# Fitting a nanobody to an effector-binding domain

An aspartate places a negative charge in a loop beside a hydrophobic patch on the target, an effector-binding domain-containing protein. All structures and binding effects described here are computed, not measured.

Target sequence: MDYEIKLLDLPAQPVLIMHAVLPVEKLPEFFGKAFGGVMAYLGEIGEAPTGMPFGAYYNLDMSALEIEAGFPVAHKLPDRGELLCKEIPAGKFVSTVHRGAYDTMVPAYEAMTEWAKTNHLEPSGVAYEYYLNDPSADPSIVAETEVRFPVKE

Starting nanobody: QVQLVESGGGLVQAGDSLRLSCAASGRTFSITIMAWFRQAPGKEREFVAAIDWSDGSTYYADSVRGRFTISKDNAKNTVNLRMNSLKSEDTAIYYCAAKVANLRNLVSHDYFYQYWGQGTQVTVSS

Numbering is sequential along each chain, with no antibody scheme, and every mutation is in the binder.

Initially, the binder's third hypervariable loop, CDR3, makes most of the contacts. It covers the target's hydrophobic patch (Phe35, Met39, Met52, Pro53 and Phe71), the loop around target Asp134, and a helix end and adjoining loop from target Gly43 to Pro49.

## Step 1

What does Asn105→Ser + Phe112→Arg do to the starting design?

Predicted affinity decreases sharply, and the pair is dropped. In CDR3, Asn105 originally hydrogen-bonds to the target backbone at Leu132 and Asp134, while Phe112 rests against target Pro53 and Phe71. The variant has no reliable pose. Placing a charge against hydrophobic residues may be costly, but either mutation could contribute.

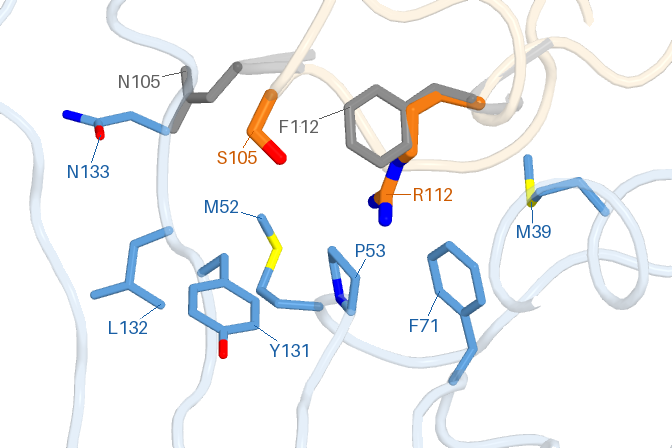
Phe112→Arg + Asn105→Ser laid onto the earlier pose near target Pro53, Phe71 and Leu132, with old side chains gray, new ones orange and target residues blue. Only one of the repeated predictions is pictured each time, with dashes for its possible hydrogen bonds; the text counts only contacts that most of the models share.

## Step 2

How does Val100→Leu + His109→Arg fare?

This CDR3 pair is predicted to strengthen binding greatly, giving the best design so far. Val100 only grazes target Ala48, whereas the longer leucine reaches Gly46 and Glu47. His109 hardly meets the target, but arginine forms a salt bridge with Asp134 and a hydrogen bond to Ser136. Together these gains apparently outweigh losses elsewhere, including backbone hydrogen bonds from binder Asn105 and Val107 to target Asp134.

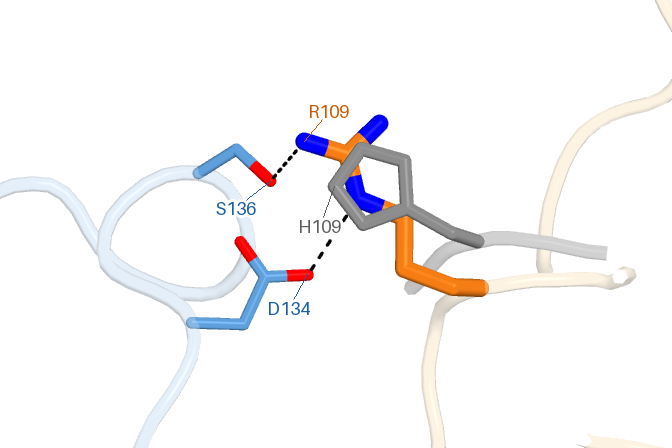
His109→Arg beside target Asp134 and Ser136.

## Step 3

What follows from Leu100→Phe + Arg104→Lys + Ser108→Thr + Arg109→Lys?

The variant is predicted to bind worse and is set aside. Thr108 adds a hydrogen bond to target Asp134, but Phe100 loses target Glu47 and Lys104 leaves target Met52. Lys109 keeps the positive charge yet loses the salt bridge and hydrogen bond, suggesting that arginine's reach and branched tip matter.

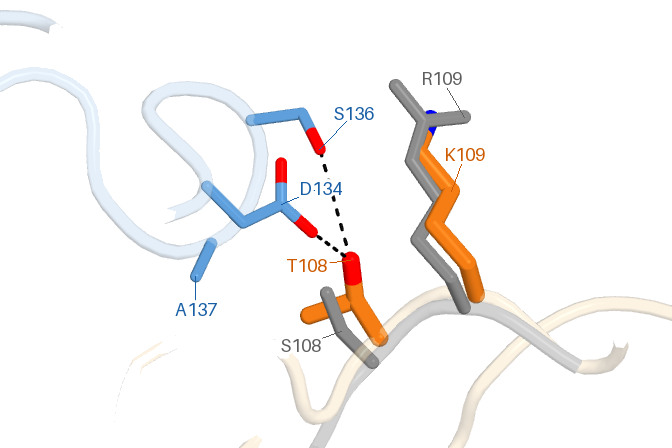
Ser108→Thr + Arg109→Lys near target Asp134, Ser136 and Ala137.

## Step 4

What is the effect of Ser108→Gly + Phe112→Ile?

These mutations are expected to reduce affinity markedly, so neither is kept. Gly108 gives up serine's contact with target Ala137. Ile112 meets target Met39 instead of spanning Phe35, Pro53 and Phe71. Less hydrophobic coverage and a more flexible loop are both plausible costs.

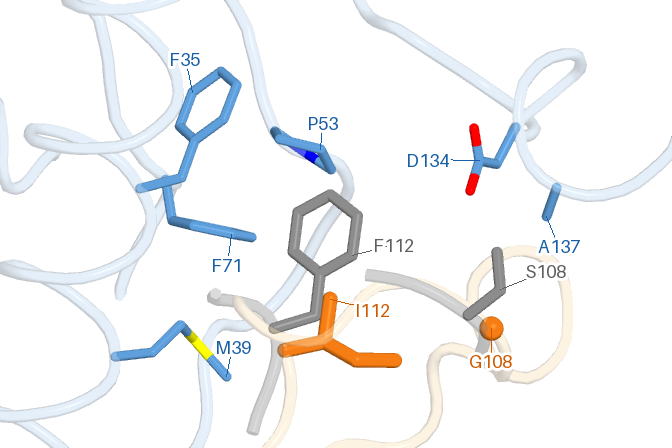
Phe112→Ile + Ser108→Gly with target Phe35, Met39, Phe71 and Ala137.

## Step 5

Where does Ser57→Ile + Lys99→Val + Leu100→Met + Leu106→Phe lead?

Predicted affinity is essentially unchanged, and the step 2 design stays. Binder position 57, in CDR2, makes no lasting contact either way. In CDR3, Val99 brushes target Met39, Met100 preserves leucine's contacts, and Phe106 adds target Leu132. Binder Leu103 loses target Phe71, so small gains and losses may cancel.

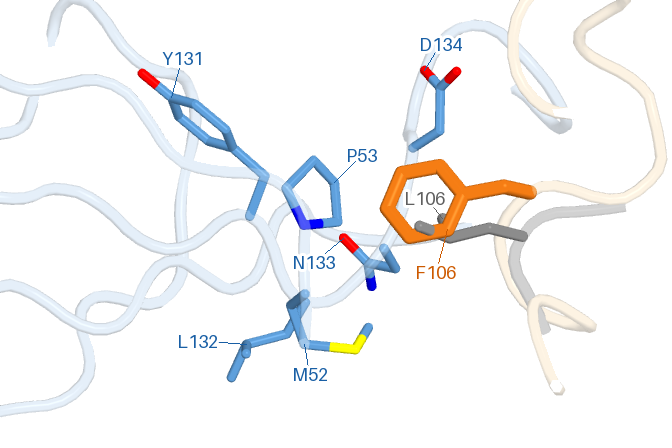
Leu106→Phe among target Met52, Pro53 and Tyr131 through Asp134.

## Step 6

What happens with Arg27→Ile + Leu103→Ile + Ser108→Ala + Tyr115→Asn?

A large decrease in predicted affinity rules this set out. Beforehand, Arg27 in CDR1 skims target Gly46, Leu103 contacts target Phe71, Ser108 meets target Ala137, and Tyr115 hydrogen-bonds to the backbone of target Gly43. Asparagine may be too short to replace that tyrosine, but without a dependable pose the cause stays open.

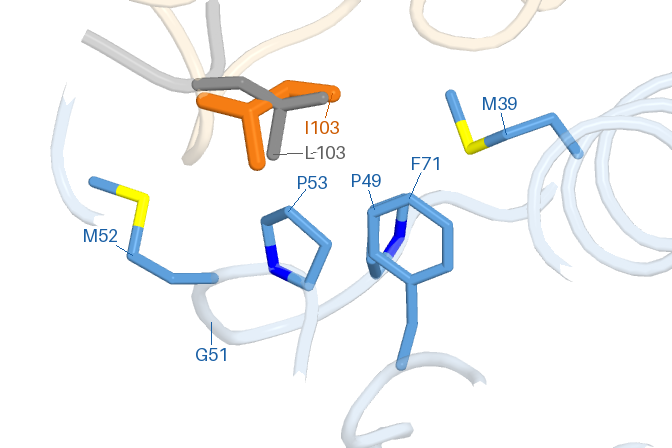
Leu103→Ile near target Met39, Met52 and Phe71.

## Step 7

How does Leu106→Phe + Phe112→Ile compare with the best design so far?

It is predicted to weaken binding and is not adopted. Phe106 trades target Met52 for Tyr131 and Leu132. Ile112 abandons target Phe35, Pro53 and Phe71 for a glancing contact with Met39. The ring gained at one position apparently does not repay the ring lost at the other.

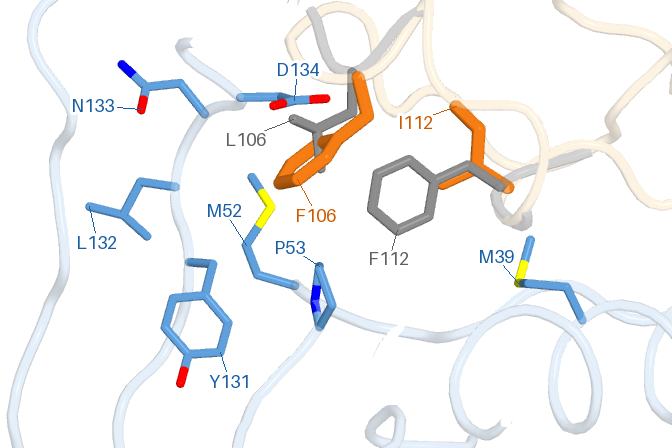
Leu106→Phe + Phe112→Ile with target Met39, Pro53, Tyr131 and Leu132.

## Step 8

What comes of Arg27→Phe + Leu100→Lys + Leu103→Ile + Leu106→Arg?

This variant is predicted to bind far worse and is discarded. No convincing pose emerges. Leu100 normally lies against target Gly46 and Glu47, Leu103 against target Phe71, and Leu106 between the target's Met52–Pro53 segment and Asp134 loop. Charged replacements at 100 and 106 may disrupt that packing, though no mutation is isolated.

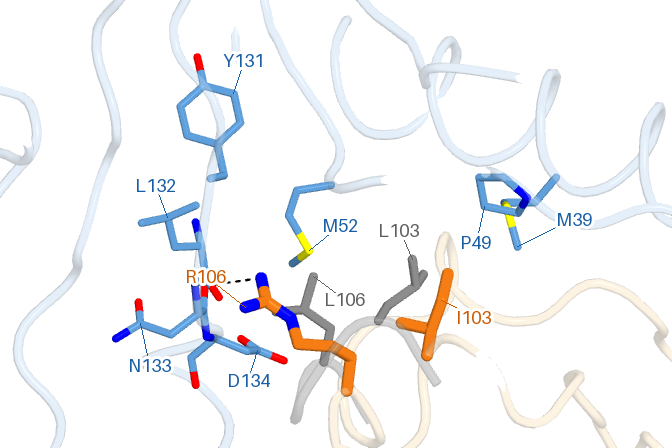
Leu106→Arg + Leu103→Ile near target Met39, Met52 and Asp134.

## Step 9

How does the design respond to Leu100→Thr + Ala101→Ser + Arg104→Gly + Phe112→Val?

Predicted affinity falls steeply, leaving the step 2 design in place. The original side chains all touch the target, including Ala101 at target Pro49 and Arg104 at target Met52. Smaller or more polar replacements probably strip away packing, although the variant cannot be placed reliably.

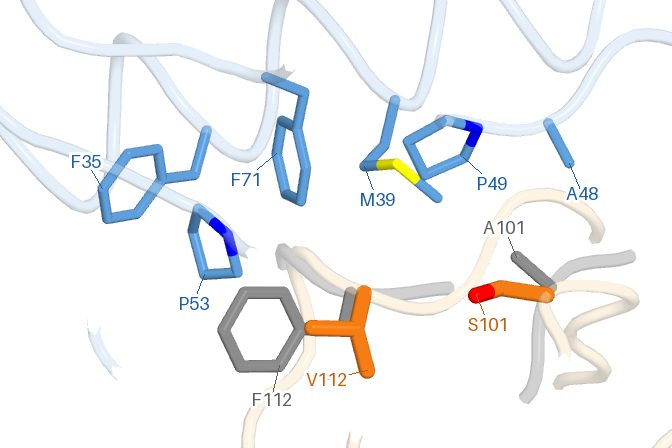
Phe112→Val + Ala101→Ser with target Phe35, Pro49 and Phe71.

## Step 10

What does Arg104→Ser + Arg109→Trp + Phe112→His + Tyr115→Phe bring?

The combination is expected to reduce affinity severely and is dropped. With no trustworthy pose, only chemistry offers reasons. Trp109 cannot form a salt bridge with target Asp134, His112 is more polar than the ring it replaces, and Phe115 lacks a hydroxyl to offer target Gly43.

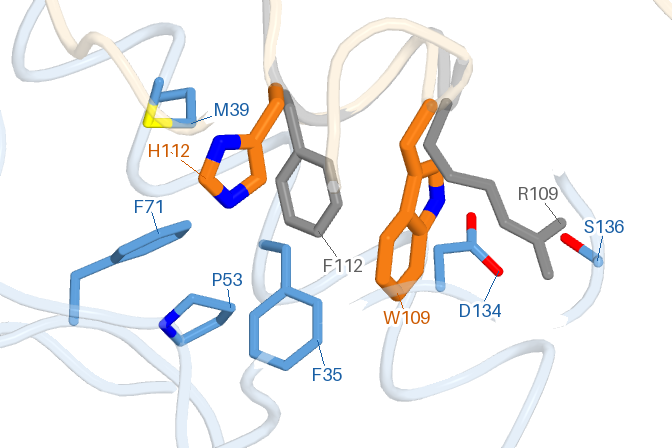
Arg109→Trp + Phe112→His laid onto the earlier pose near target Phe35, Phe71, Asp134 and Ser136.

## Step 11

What results from Phe112→Ile + Gln114→Arg?

Binding is predicted to weaken greatly, so the pair is rejected. Ile112 again loses the ring's contacts. Arg114, also in CDR3, retains glutamine's hydrogen bond to the backbone of target Glu47 but loses Met39. The pose shifts, separating binder Leu100 and Ala101 from the target's Gly46–Pro49 loop, and new hydrogen bonds to target Asp134 apparently cannot compensate.

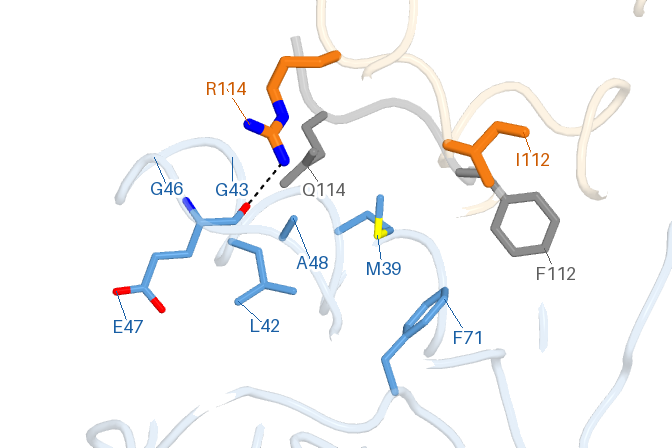
Gln114→Arg + Phe112→Ile beside target Met39, Gly43, Glu47 and Phe71.

## Step 12

How does Leu106→Ile + Tyr111→Gln turn out?

Predicted affinity decreases substantially, and neither mutation carries forward. Before the change, Tyr111 in CDR3 lies against the target helix at Gly32 and Phe35, while Leu106 spans target Pro53 and the Asp134 loop. Losing the aromatic face or reshaping the leucine could each hurt, but the pose is too uncertain to tell.

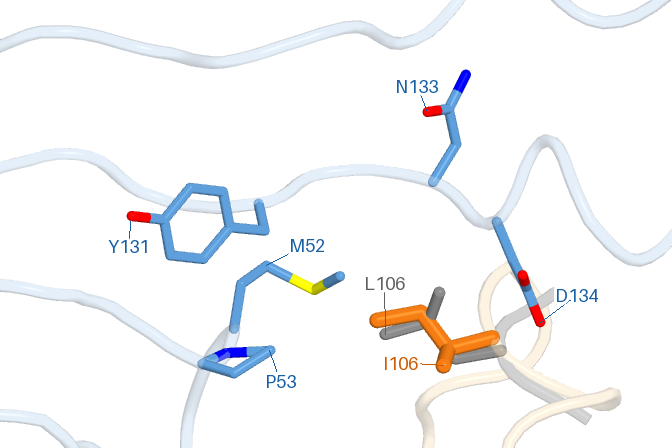
Leu106→Ile near target Met52, Pro53 and Asn133.

## Step 13

What about Leu106→Ile + Ser108→Gln?

This pair is predicted to bind much worse and is left behind. Ile106 loses target Met52, while Gln108 keeps contact with target Ala137 and adds a hydrogen bond to its backbone. These modest changes do not explain so large a decline. Isoleucine's branching near the backbone may suit position 106 poorly, which would also fit step 12.

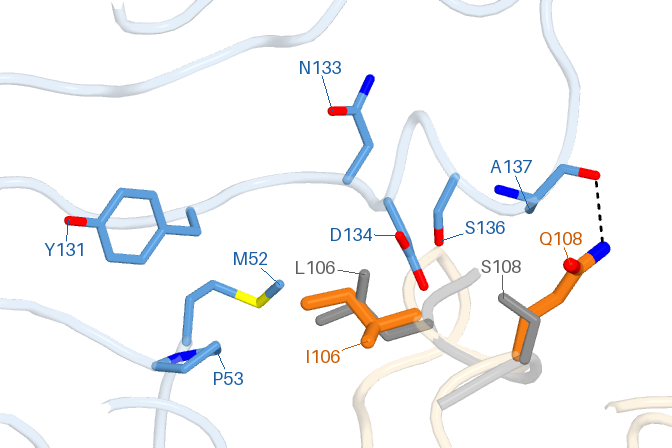
Leu106→Ile + Ser108→Gln with target Met52, Pro53, Asp134 and Ala137.

## Step 14

What is the outcome of Ser30→Arg + Lys99→Val + Leu106→Phe + Phe112→Ile?

The set is expected to enhance affinity and becomes the best design so far. In CDR1, Ser30 has no stable contact, but the longer arginine hydrogen-bonds to the backbone of target Gly46. Val99 grazes target Met39, and Phe106 and Ile112 behave as in step 7. Binder Asn105 and Tyr111 gain hydrogen bonds to target Leu132 and Asp134, respectively, while Leu100 loosens its packing.

Only Ser30→Arg + Lys99→Val separates this variant from step 7, so that pair accounts for the reversal. Arginine's new bond is a plausible reason, though valine may contribute.

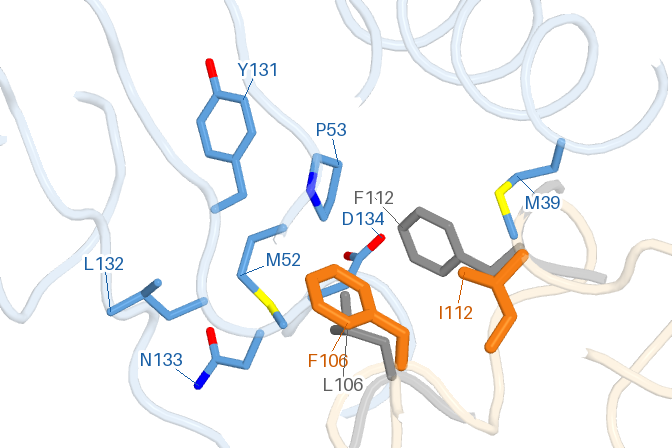
Leu106→Phe + Phe112→Ile among target Met39, Pro53 and Tyr131 through Asp134.

## Step 15

What does Arg109→Pro + Gln114→Ile do to this design?

Predicted affinity drops sharply, and the step 14 design stands. Arg109 engages target Asp134 and Ser136, and Gln114 bonds to the backbone of target Glu47. Neither replacement side chain can hydrogen-bond, and proline may distort CDR3, but there is no credible pose to confirm this.

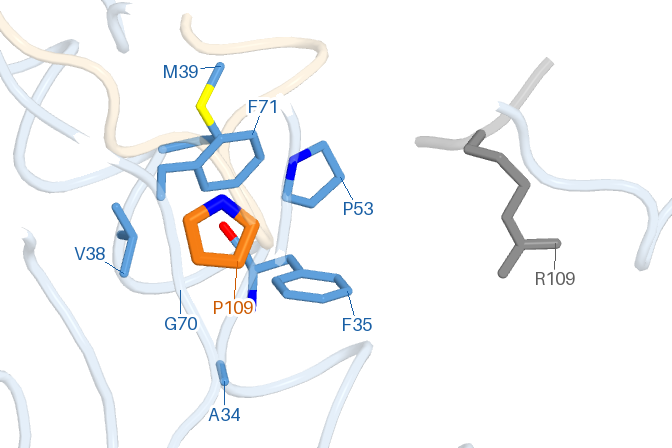
Arg109→Pro laid onto the earlier pose, with target Phe35, Met39, Pro53 and Phe71.

## Step 16

How does Phe29→Asp + Leu100→Val + Ala101→Ser + Arg109→Leu perform?

It is predicted to weaken binding greatly and is not kept. Binder position 29, in CDR1, still has no steady contact, Val100 skims target Ala48, and Ser101 remains against target Pro49. Leu109 touches target Asp134 but loses the salt bridge and the bond to Ser136, the likeliest cost among these changes.

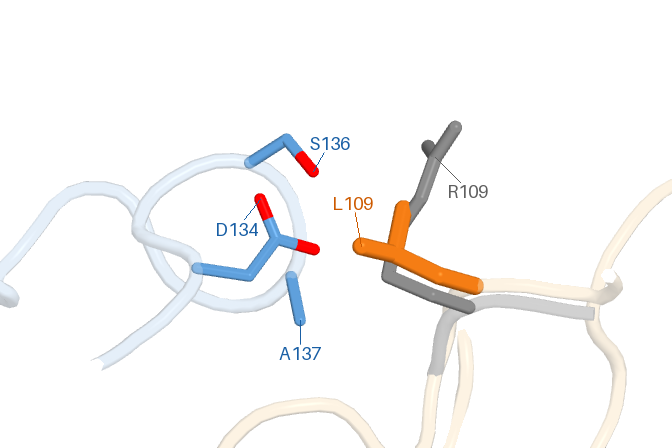
Arg109→Leu beside target Asp134, Ser136 and Ala137.

## Step 17

What follows from Leu100→Val + Phe106→Leu?

Predicted affinity decreases, so these reversions are dropped. Binder position 100 makes only faint contact either way. Leu106 regains target Met52 but loses Tyr131 and Leu132, and binder Tyr111 loses its bond to target Asp134. This suggests that the broader ring helps here, without isolating it.

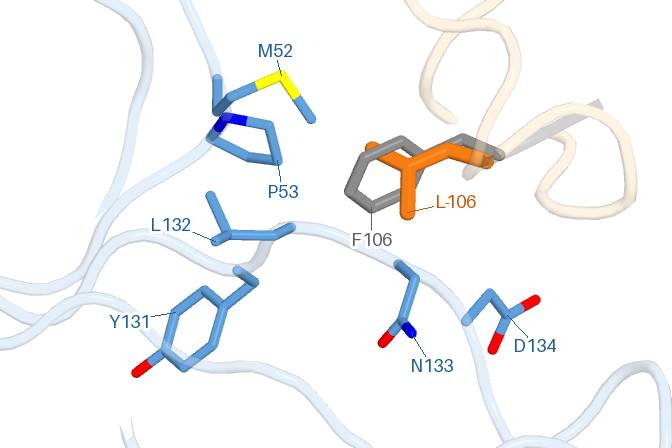
Phe106→Leu near target Met52, Tyr131 and Leu132.

## What this target wants

The best design overall comes from step 14 and is predicted to bind far better than the start, with a well-defined modelled interface. It carries Ser30→Arg + Lys99→Val + Val100→Leu + Leu106→Phe + His109→Arg + Phe112→Ile.

Final sequence: QVQLVESGGGLVQAGDSLRLSCAASGRTFRITIMAWFRQAPGKEREFVAAIDWSDGSTYYADSVRGRFTISKDNAKNTVNLRMNSLKSEDTAIYYCAAVLANLRNFVSRDYIYQYWGQGTQVTVSS

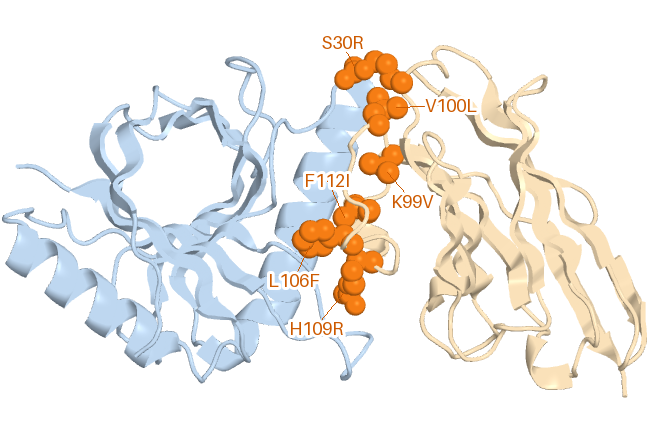
The final complex, with the target pale blue, the binder pale orange and side chains that differ from the start as orange spheres.

Because mutations arrive in groups, preferences at single positions are inferences. At the target's Asp134 loop, the predictions favor arginine at binder position 109 for its salt bridge, asparagine at 105 for bonding to the backbone, and phenylalanine or leucine at 106 for packing. Over the hydrophobic patch, they favor keeping binder Leu103 and Tyr111. Near the helix end, they favor long hydrogen-bond donors, binder Arg30, Gln114 and Tyr115, which reach the target backbone at Gly46, Glu47 and Gly43, with small Ala101 against target Pro49.

The predictions disfavor combinations that replace Arg109, put isoleucine or arginine at 106, or put polar side chains at 112. Removing the ring at 112 calls for caution, since isoleucine there appears in an improved design only alongside Arg30, Val99 and Phe106.